Stepwise substitutions in an antibody Fv against Acetobacter PqqD

The starting design is an antibody Fv directed at pyrroloquinoline quinone biosynthesis protein PqqD from Acetobacter. All structures and binding outcomes here are computed, and none has been measured.

Target: MTEHTPSPAETEKALSGTAVTAPDNDLAGADASPKTPDAASFPESTVLKFRRGTRLQYDRVREQWFIQAPERAFFADPVAAEILQLVNGKRSLTALIDTLAAKFSAPRETIAQDVLRMTRDLADKQVLQAV

Starting Fv: VH: QVQLQESGGGLVNLGGSMTLSCVASGFNFSNSYLSWVRQTPEKTLELVAAIFGNGRYKYYPDTLKGRVTISRDNAKKTLYLQMSSLNFEDTALYYCARSVASDDPIDYWGQGTTVTVSS VL: DIELTQSPPSLPVSLGDQVSISCRSSQSIEDIDGNNNLHWYLQKPGQSPKLVIYKVSNRASGVPDRFSGSGSGTDFTLKISRVAAEDLGLYFCSQRYFSRLTFGSGTKLEIK

The two are predicted to dock like this:
Amino acid sequence: MTEHTPSPAETEKALSGTAVTAPDNDLAGADASPKTPDAASFPESTVLKFRRGTRLQYDRVREQWFIQAPERAFFADPVAAEILQLVNGKRSLTALIDTLAAKFSAPRETIAQDVLRMTRDLADKQVLQAV
Amino acid sequence: QVQLQESGGGLVNLGGSMTLSCVASGFNFSNSYLSWVRQTPEKTLELVAAIFGNGRYKYYPDTLKGRVTISRDNAKKTLYLQMSSLNFEDTALYYCARSVASDDPIDYWGQGTTVTVSS
Amino acid sequence: DIELTQSPPSLPVSLGDQVSISCRSSQSIEDIDGNNNLHWYLQKPGQSPKLVIYKVSNRASGVPDRFSGSGSGTDFTLKISRVAAEDLGLYFCSQRYFSRLTFGSGTKLEIK
């Protein structure tokens, strides 16, 4: 019985419509909308984990991070991979954001917006779930 | 074959500015973590700057903030370093360096380009 | 910043010796998952640094098994069980905790 491994074409197709880079600087334009980011996002006290059968992997041939789920795969850019490597089902989003803020020369508020948007999006895509 | 080739070094005046370049090949440039590390004449190694694949997140040591800029051109597969207000302590061999992730070791170093600050 | 202090600064040896190089950090470098991102590099004369050991104890590709690493928290050690001529040069430890990449002061491994 041959094992199913997605071909490069299948992986690229599945990922092209869902690949999300870390949110860009024009969040201020999106944030000008009437609704607030916090109304659509997790509280920072939230603890997230990968859904069953879903994991972050590195493709050494393509030198590309991806999220492997049971029926599909998603590309993760390097910043998304940094965020996802801190998701362990035990630490809060507060701790995760504080870790990234200590890591990068960017304001904590910018990092928080990036993290909260990405984790909400990945929860909607059935990649992450609240503990 | 991973290749990193630095250029732009040489003799620069105290208080002046410099721009270094690093041309890369043989790896997925846009998805790599890239940095500049310098080695002083005393052989001390220190991080100068780091940049992530999308360019949104960068890192500068506190001692260099305000006079250092790291940037990248993904189309040319080129990493840049700009420094201003150069002092004698900036005399060093400047390496371009690659890592897979931000917490990973540097797995490739270039050959380096020498900057000498003189009065 | 986290300081890494290496000892000894110079280590004269005969080929075939077993040697140890110490790297001590000014504070614990365990990350929030309990891992230590402590690495060792060798710089041979006239060359760029090359990775020898990563994450305390893992040998880089092509590094012979006479190299080993150990330690946790603040104290780390690189051992070479039988020094060969190609092992001579300048050894650096490095760490990266919250993007604060720092390097040790260096240990020169050289013939007596």

Numbering is sequential along each chain, and residues without a chain label belong to the target. The heavy chain's CDR-H1 lies against R62, E63 and Q64, while CDR-H2 covers V79 and F104 and reaches D114. CDR-H3 runs from the strand residues Y58 and E63 to the helical residues E82 and K103. The light chain meets R91, T99, A102 and K103. Each round alters the template, meaning the best design so far, and is judged against it.

What heavy-chain Y33W+Y57F does, basically, is leave predicted binding as it was. In CDR-H1, the tryptophan reaches F104, where the tyrosine had no steady partner. In CDR-H2, the phenylalanine keeps V79 and F104 and adds T21, but without a hydroxyl it cannot hydrogen bond to D114. Two backbone hydrogen bonds from the heavy chain to S105 also go. Gains and losses may cancel, and the template stays.

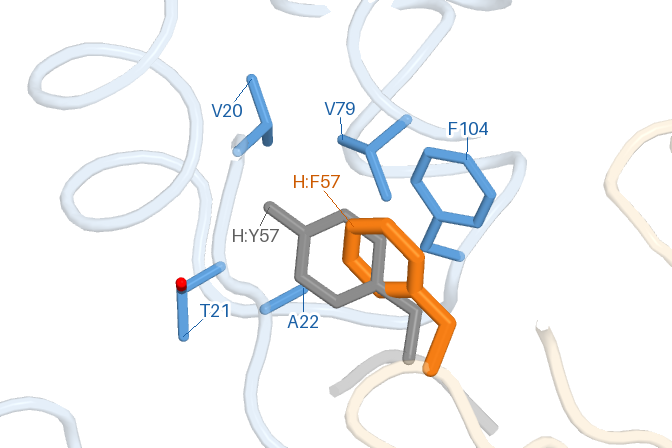
Heavy-chain Y57F near T21, V79 and F104, with the old binder overlaid on the new pose; the old side chain is gray, the new one orange and target residues blue. Here and below, any dashes link polar atoms that lie close in one sampled model; the text goes by what most predictions agree on, which may be fewer bonds.

Computed outcome of light-chain F98E: the complex is about as stable as before. This CDR-L3 phenylalanine rests against T99 and A102, whereas glutamate only grazes A102. Losing the ring costs little, perhaps because heavy-chain Y59 picks up F104. The substitution is not kept.

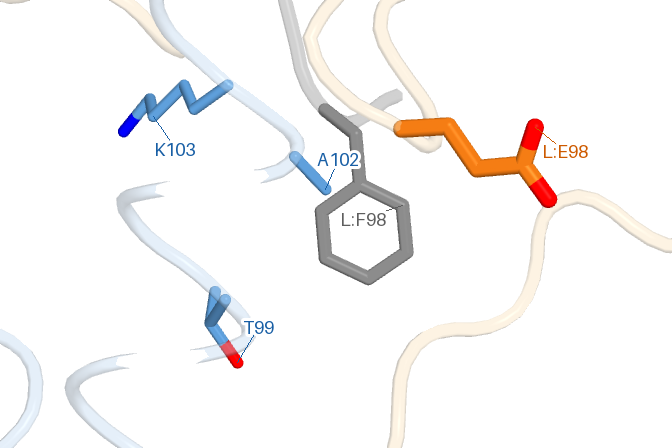
Light-chain F98E beside T99, A102 and K103.

Model output for heavy-chain N28W: impaired binding to the target. The CDR-H1 asparagine hydrogen bonds to the backbone of R62 and E63, and its own backbone bonds to E63. Tryptophan makes none of these bonds and lies against T11 and Q64 instead. The Fv moves, losing hydrogen bonds to Q64 and S105 too. A small amide seems to fit this exposed backbone better than a bulky ring, so the asparagine stays.

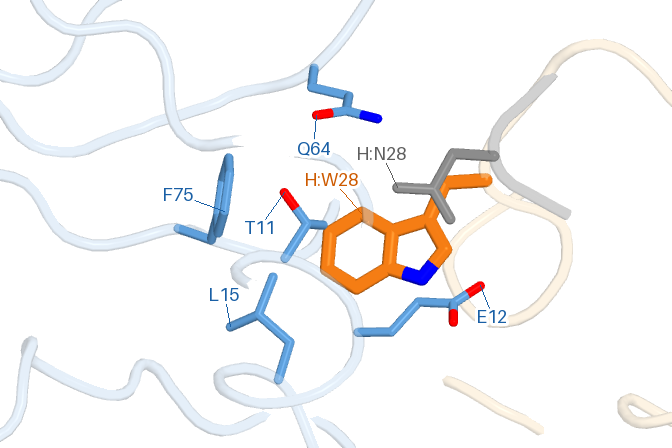
Heavy-chain N28W near T11 and Q64, with the old binder overlaid on the new pose.

For the heavy-chain R56Y+A101K variant, the predicted affinity holds steady. In CDR-H2, arginine's salt bridge with D114 becomes a tyrosine hydrogen bond, and contact moves from A22 and P23 to V79. In CDR-H3, alanine hardly reaches E82 and Q85, while the longer lysine meets W65. Their separate effects are unknown, and neither is carried forward.

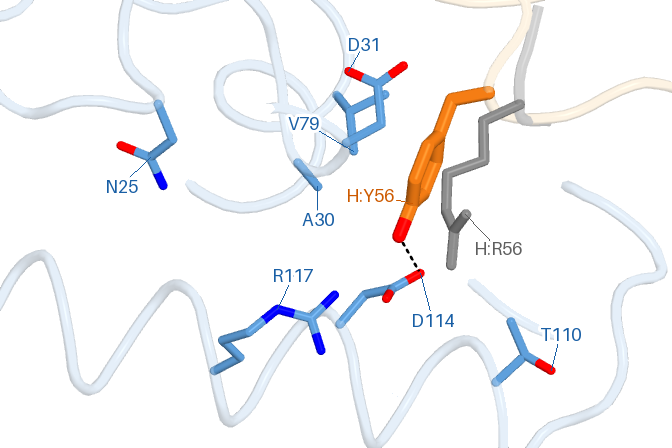
Heavy-chain R56Y near V79 and D114.

The modelled effect of heavy-chain S30N + light-chain D33N on binding is neutral. Heavy-chain position 30 only brushes P78 with either side chain. In CDR-L1, the aspartate's salt bridge with R91 becomes a hydrogen bond, suggesting that an uncharged polar partner can serve here. The template is unchanged.

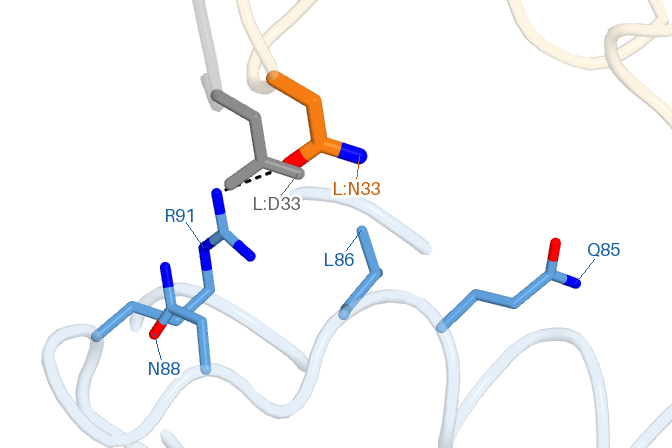
Light-chain D33N near N88 and R91.

What heavy-chain V100I does is leave expected binding where it stands. Both branched hydrophobic side chains sit against the Y58 ring from CDR-H3. The extra carbon finds no new partner, and valine is retained.

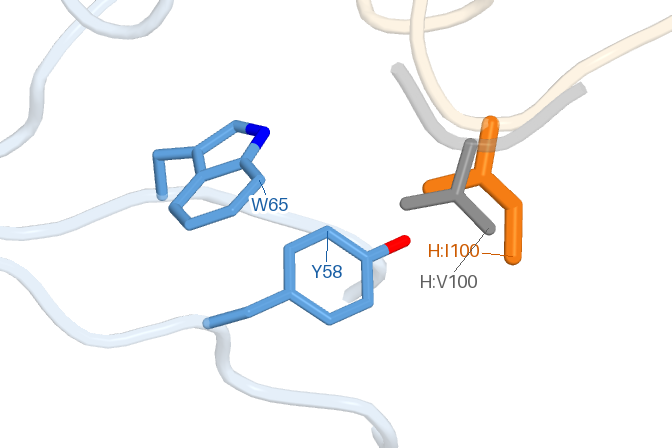
Heavy-chain V100I beside Y58 and W65.

Predicted outcome of heavy-chain F52H: a more stable complex. The CDR-H2 phenylalanine contacts only F104. Histidine keeps that contact, adds V79 and hydrogen bonds to E82. A ring with polar nitrogens plausibly suits a spot where greasy side chains border a carboxylate. The Fv also resettles, gaining a bond from heavy-chain N54 to D77 while losing bonds to S105 and K103. This variant becomes the template.

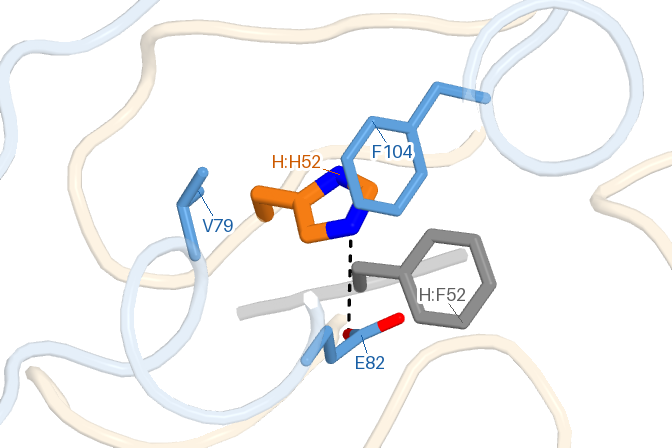
Heavy-chain F52H among V79, E82 and F104.

Model output for light-chain I32W+R100I: severely impaired binding. The CDR-L1 isoleucine touches R91 and T99, but tryptophan keeps only T99. In CDR-L3, arginine's faint contact with S105 disappears. The Fv shifts, and the heavy chain loses its H52 contact with V79 and its N54 bond to D77. The large ring may fit poorly, but either substitution could be responsible, and both are dropped.

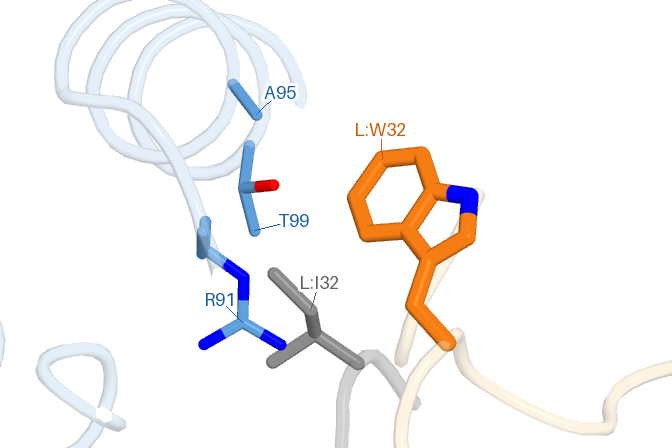
Light-chain I32W near R91 and T99, with the old binder overlaid on the new pose.

For the heavy-chain A101L variant, the computed affinity improves. In this template, alanine touches only E82. Leucine keeps that contact and extends to W65 and P78, probably filling a largely hydrophobic space between strand and helix. The gain comes even though the Fv moves and heavy-chain N54 lets go of D77. A101L joins F52H in the template.

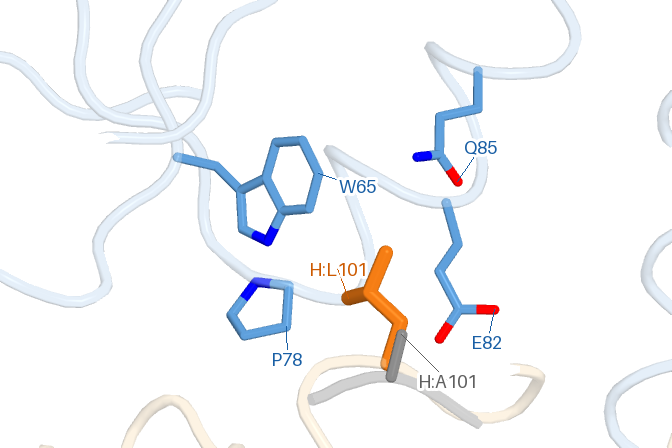
Heavy-chain A101L among W65, P78 and E82.

The predicted effect of heavy-chain L101P on binding is a large reduction. Proline touches Y58 and W65 but gives up leucine's contacts with P78 and E82. Next door, heavy-chain S102 loses its backbone hydrogen bond to E82, and heavy-chain D103 loses contact with K103. Proline restricts the backbone, so it likely bends CDR-H3 away from these partners. Leucine remains.

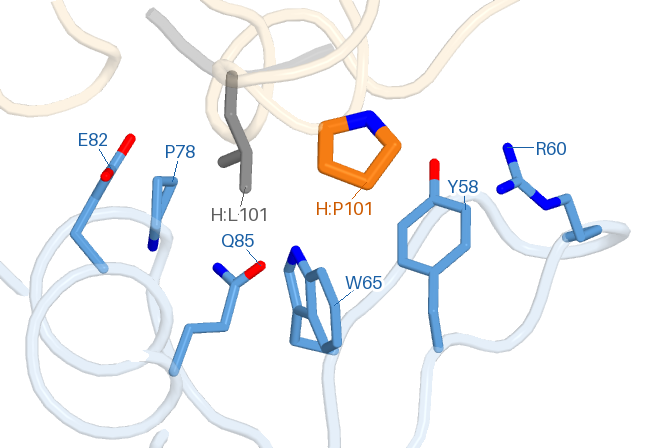
Heavy-chain L101P near Y58, W65, P78 and E82.

What light-chain S99R does, in the model, is reduce binding. The CDR-L3 serine by now only skims K103, while arginine lies against both A102 and K103. More contact need not help: the new positive charge beside a lysine may be unfavorable, and the heavy chain loses contacts with S105 and A106. The serine is kept.

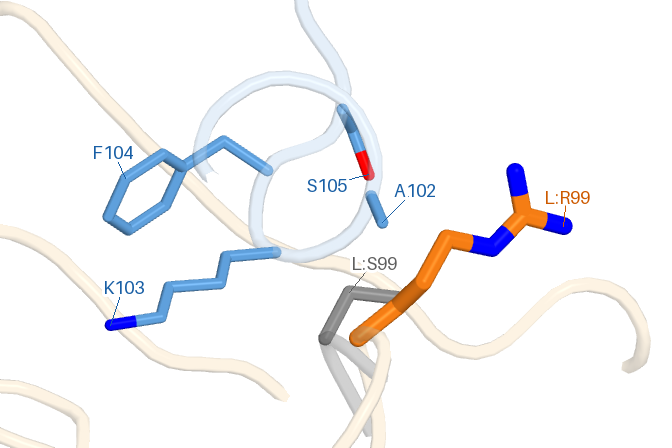
Light-chain S99R beside A102 and K103.

Modelled outcome of heavy-chain G53S+Y57V: the complex is stabilized. Both lie in CDR-H2. Serine meets P78, where glycine had no steady contact. Valine keeps F104 and gains L27, but surrenders tyrosine's contacts with V79, A106 and I111 and its hydrogen bond to D114. As the Fv repositions, heavy-chain H52 gains contact with P78 and E82, heavy-chain N54 meets V79, and heavy-chain R56 leaves D114. The loop may now sit more snugly on the helix, though neither substitution can be credited alone. Both enter the template.

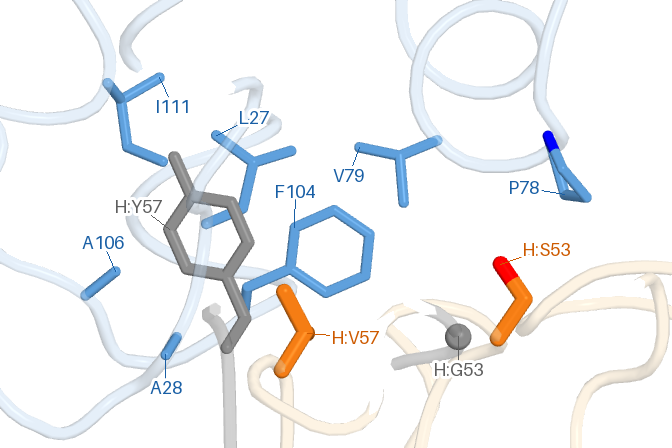
Heavy-chain G53S+Y57V near L27, P78, V79 and F104.

Model output for heavy-chain R56Q: essentially unaltered binding. The arginine now forms a salt bridge with D26, whereas glutamine makes only glancing contact with K13 and A14. Light-chain R100 also loses hydrogen bonds to A102 and S105. The contacts do not explain why this costs so little. The template keeps its arginine.

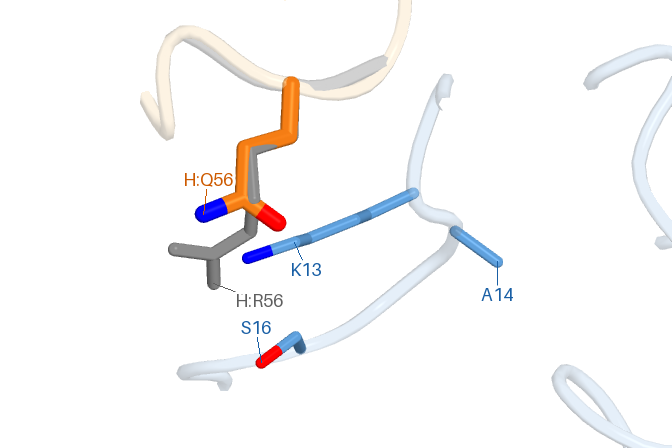
Heavy-chain R56Q near K13 and A14, with the old binder overlaid on the new pose.

For the light-chain I32Y variant, the expected affinity stays about level. Isoleucine lies against R91 and T99, with a backbone hydrogen bond to R91, while tyrosine hardly meets either. These contacts therefore seem dispensable, and the large drop with light-chain I32W+R100I cannot simply be blamed on having a ring here. The template stands.

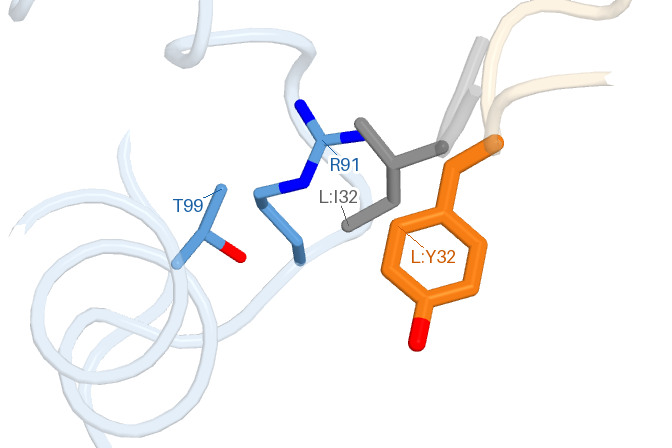
Light-chain I32Y near R91 and T99, with the old binder overlaid on the new pose.

The computed effect of heavy-chain S102R+D103W on binding is a steep reduction. In CDR-H3, the serine hydrogen bonds to E82 and K103, and the aspartate forms a salt bridge with K103. The variant cannot be placed reliably on the target, so its contacts are unknown. Two bulky side chains probably crowd this polar site, and the negative partner for K103 is gone. The pair is discarded.

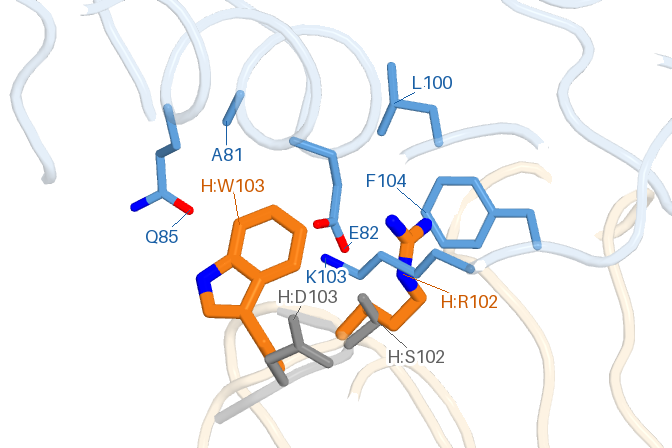
Heavy-chain S102R+D103W near E82 and K103, with the variant overlaid on the earlier design's pose.

The best design overall carries heavy-chain F52H+G53S+Y57V+A101L and the original light chain. It is predicted to bind far better than the start, with a confidently modelled interface.

Final Fv: VH: QVQLQESGGGLVNLGGSMTLSCVASGFNFSNSYLSWVRQTPEKTLELVAAIHSNGRVKYYPDTLKGRVTISRDNAKKTLYLQMSSLNFEDTALYYCARSVLSDDPIDYWGQGTTVTVSS VL: DIELTQSPPSLPVSLGDQVSISCRSSQSIEDIDGNNNLHWYLQKPGQSPKLVIYKVSNRASGVPDRFSGSGSGTDFTLKISRVAAEDLGLYFCSQRYFSRLTFGSGTKLEIK

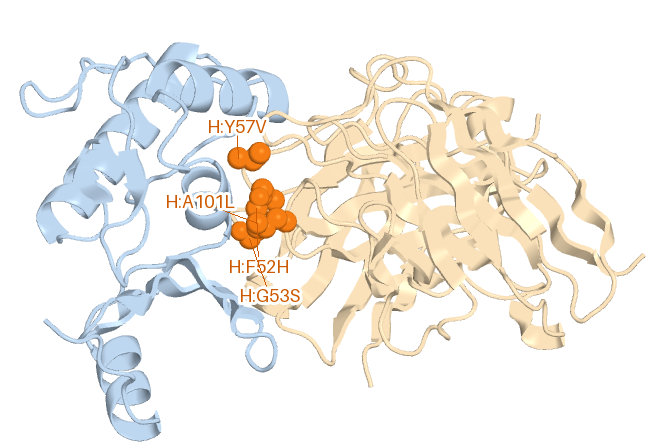
The whole final complex, with the target pale blue, the binder pale orange and the side chains that differ from the start as orange spheres.

Against this target, the predictions favor a close heavy-chain fit around the helix bearing P78, V79 and E82, together with neighboring W65 and F104. On the heavy chain, that means a ring able to hydrogen bond at position 52, a leucine-like hydrophobic side chain at 101, and serine at 53 paired with valine at 57. They also favor keeping heavy-chain N28 against the R62 and E63 backbone, a branched hydrophobic residue at heavy-chain 100 against Y58, and the small polar pair heavy-chain S102 and D103 at E82 and K103.

Heavy-chain position 56 and light-chain positions 33 and 98 appear more forgiving. The predictions disfavor tryptophan at heavy-chain 28, proline at heavy-chain 101, a bulky pair at heavy-chain 102 and 103, arginine at light-chain 99, and the light-chain I32W+R100I combination.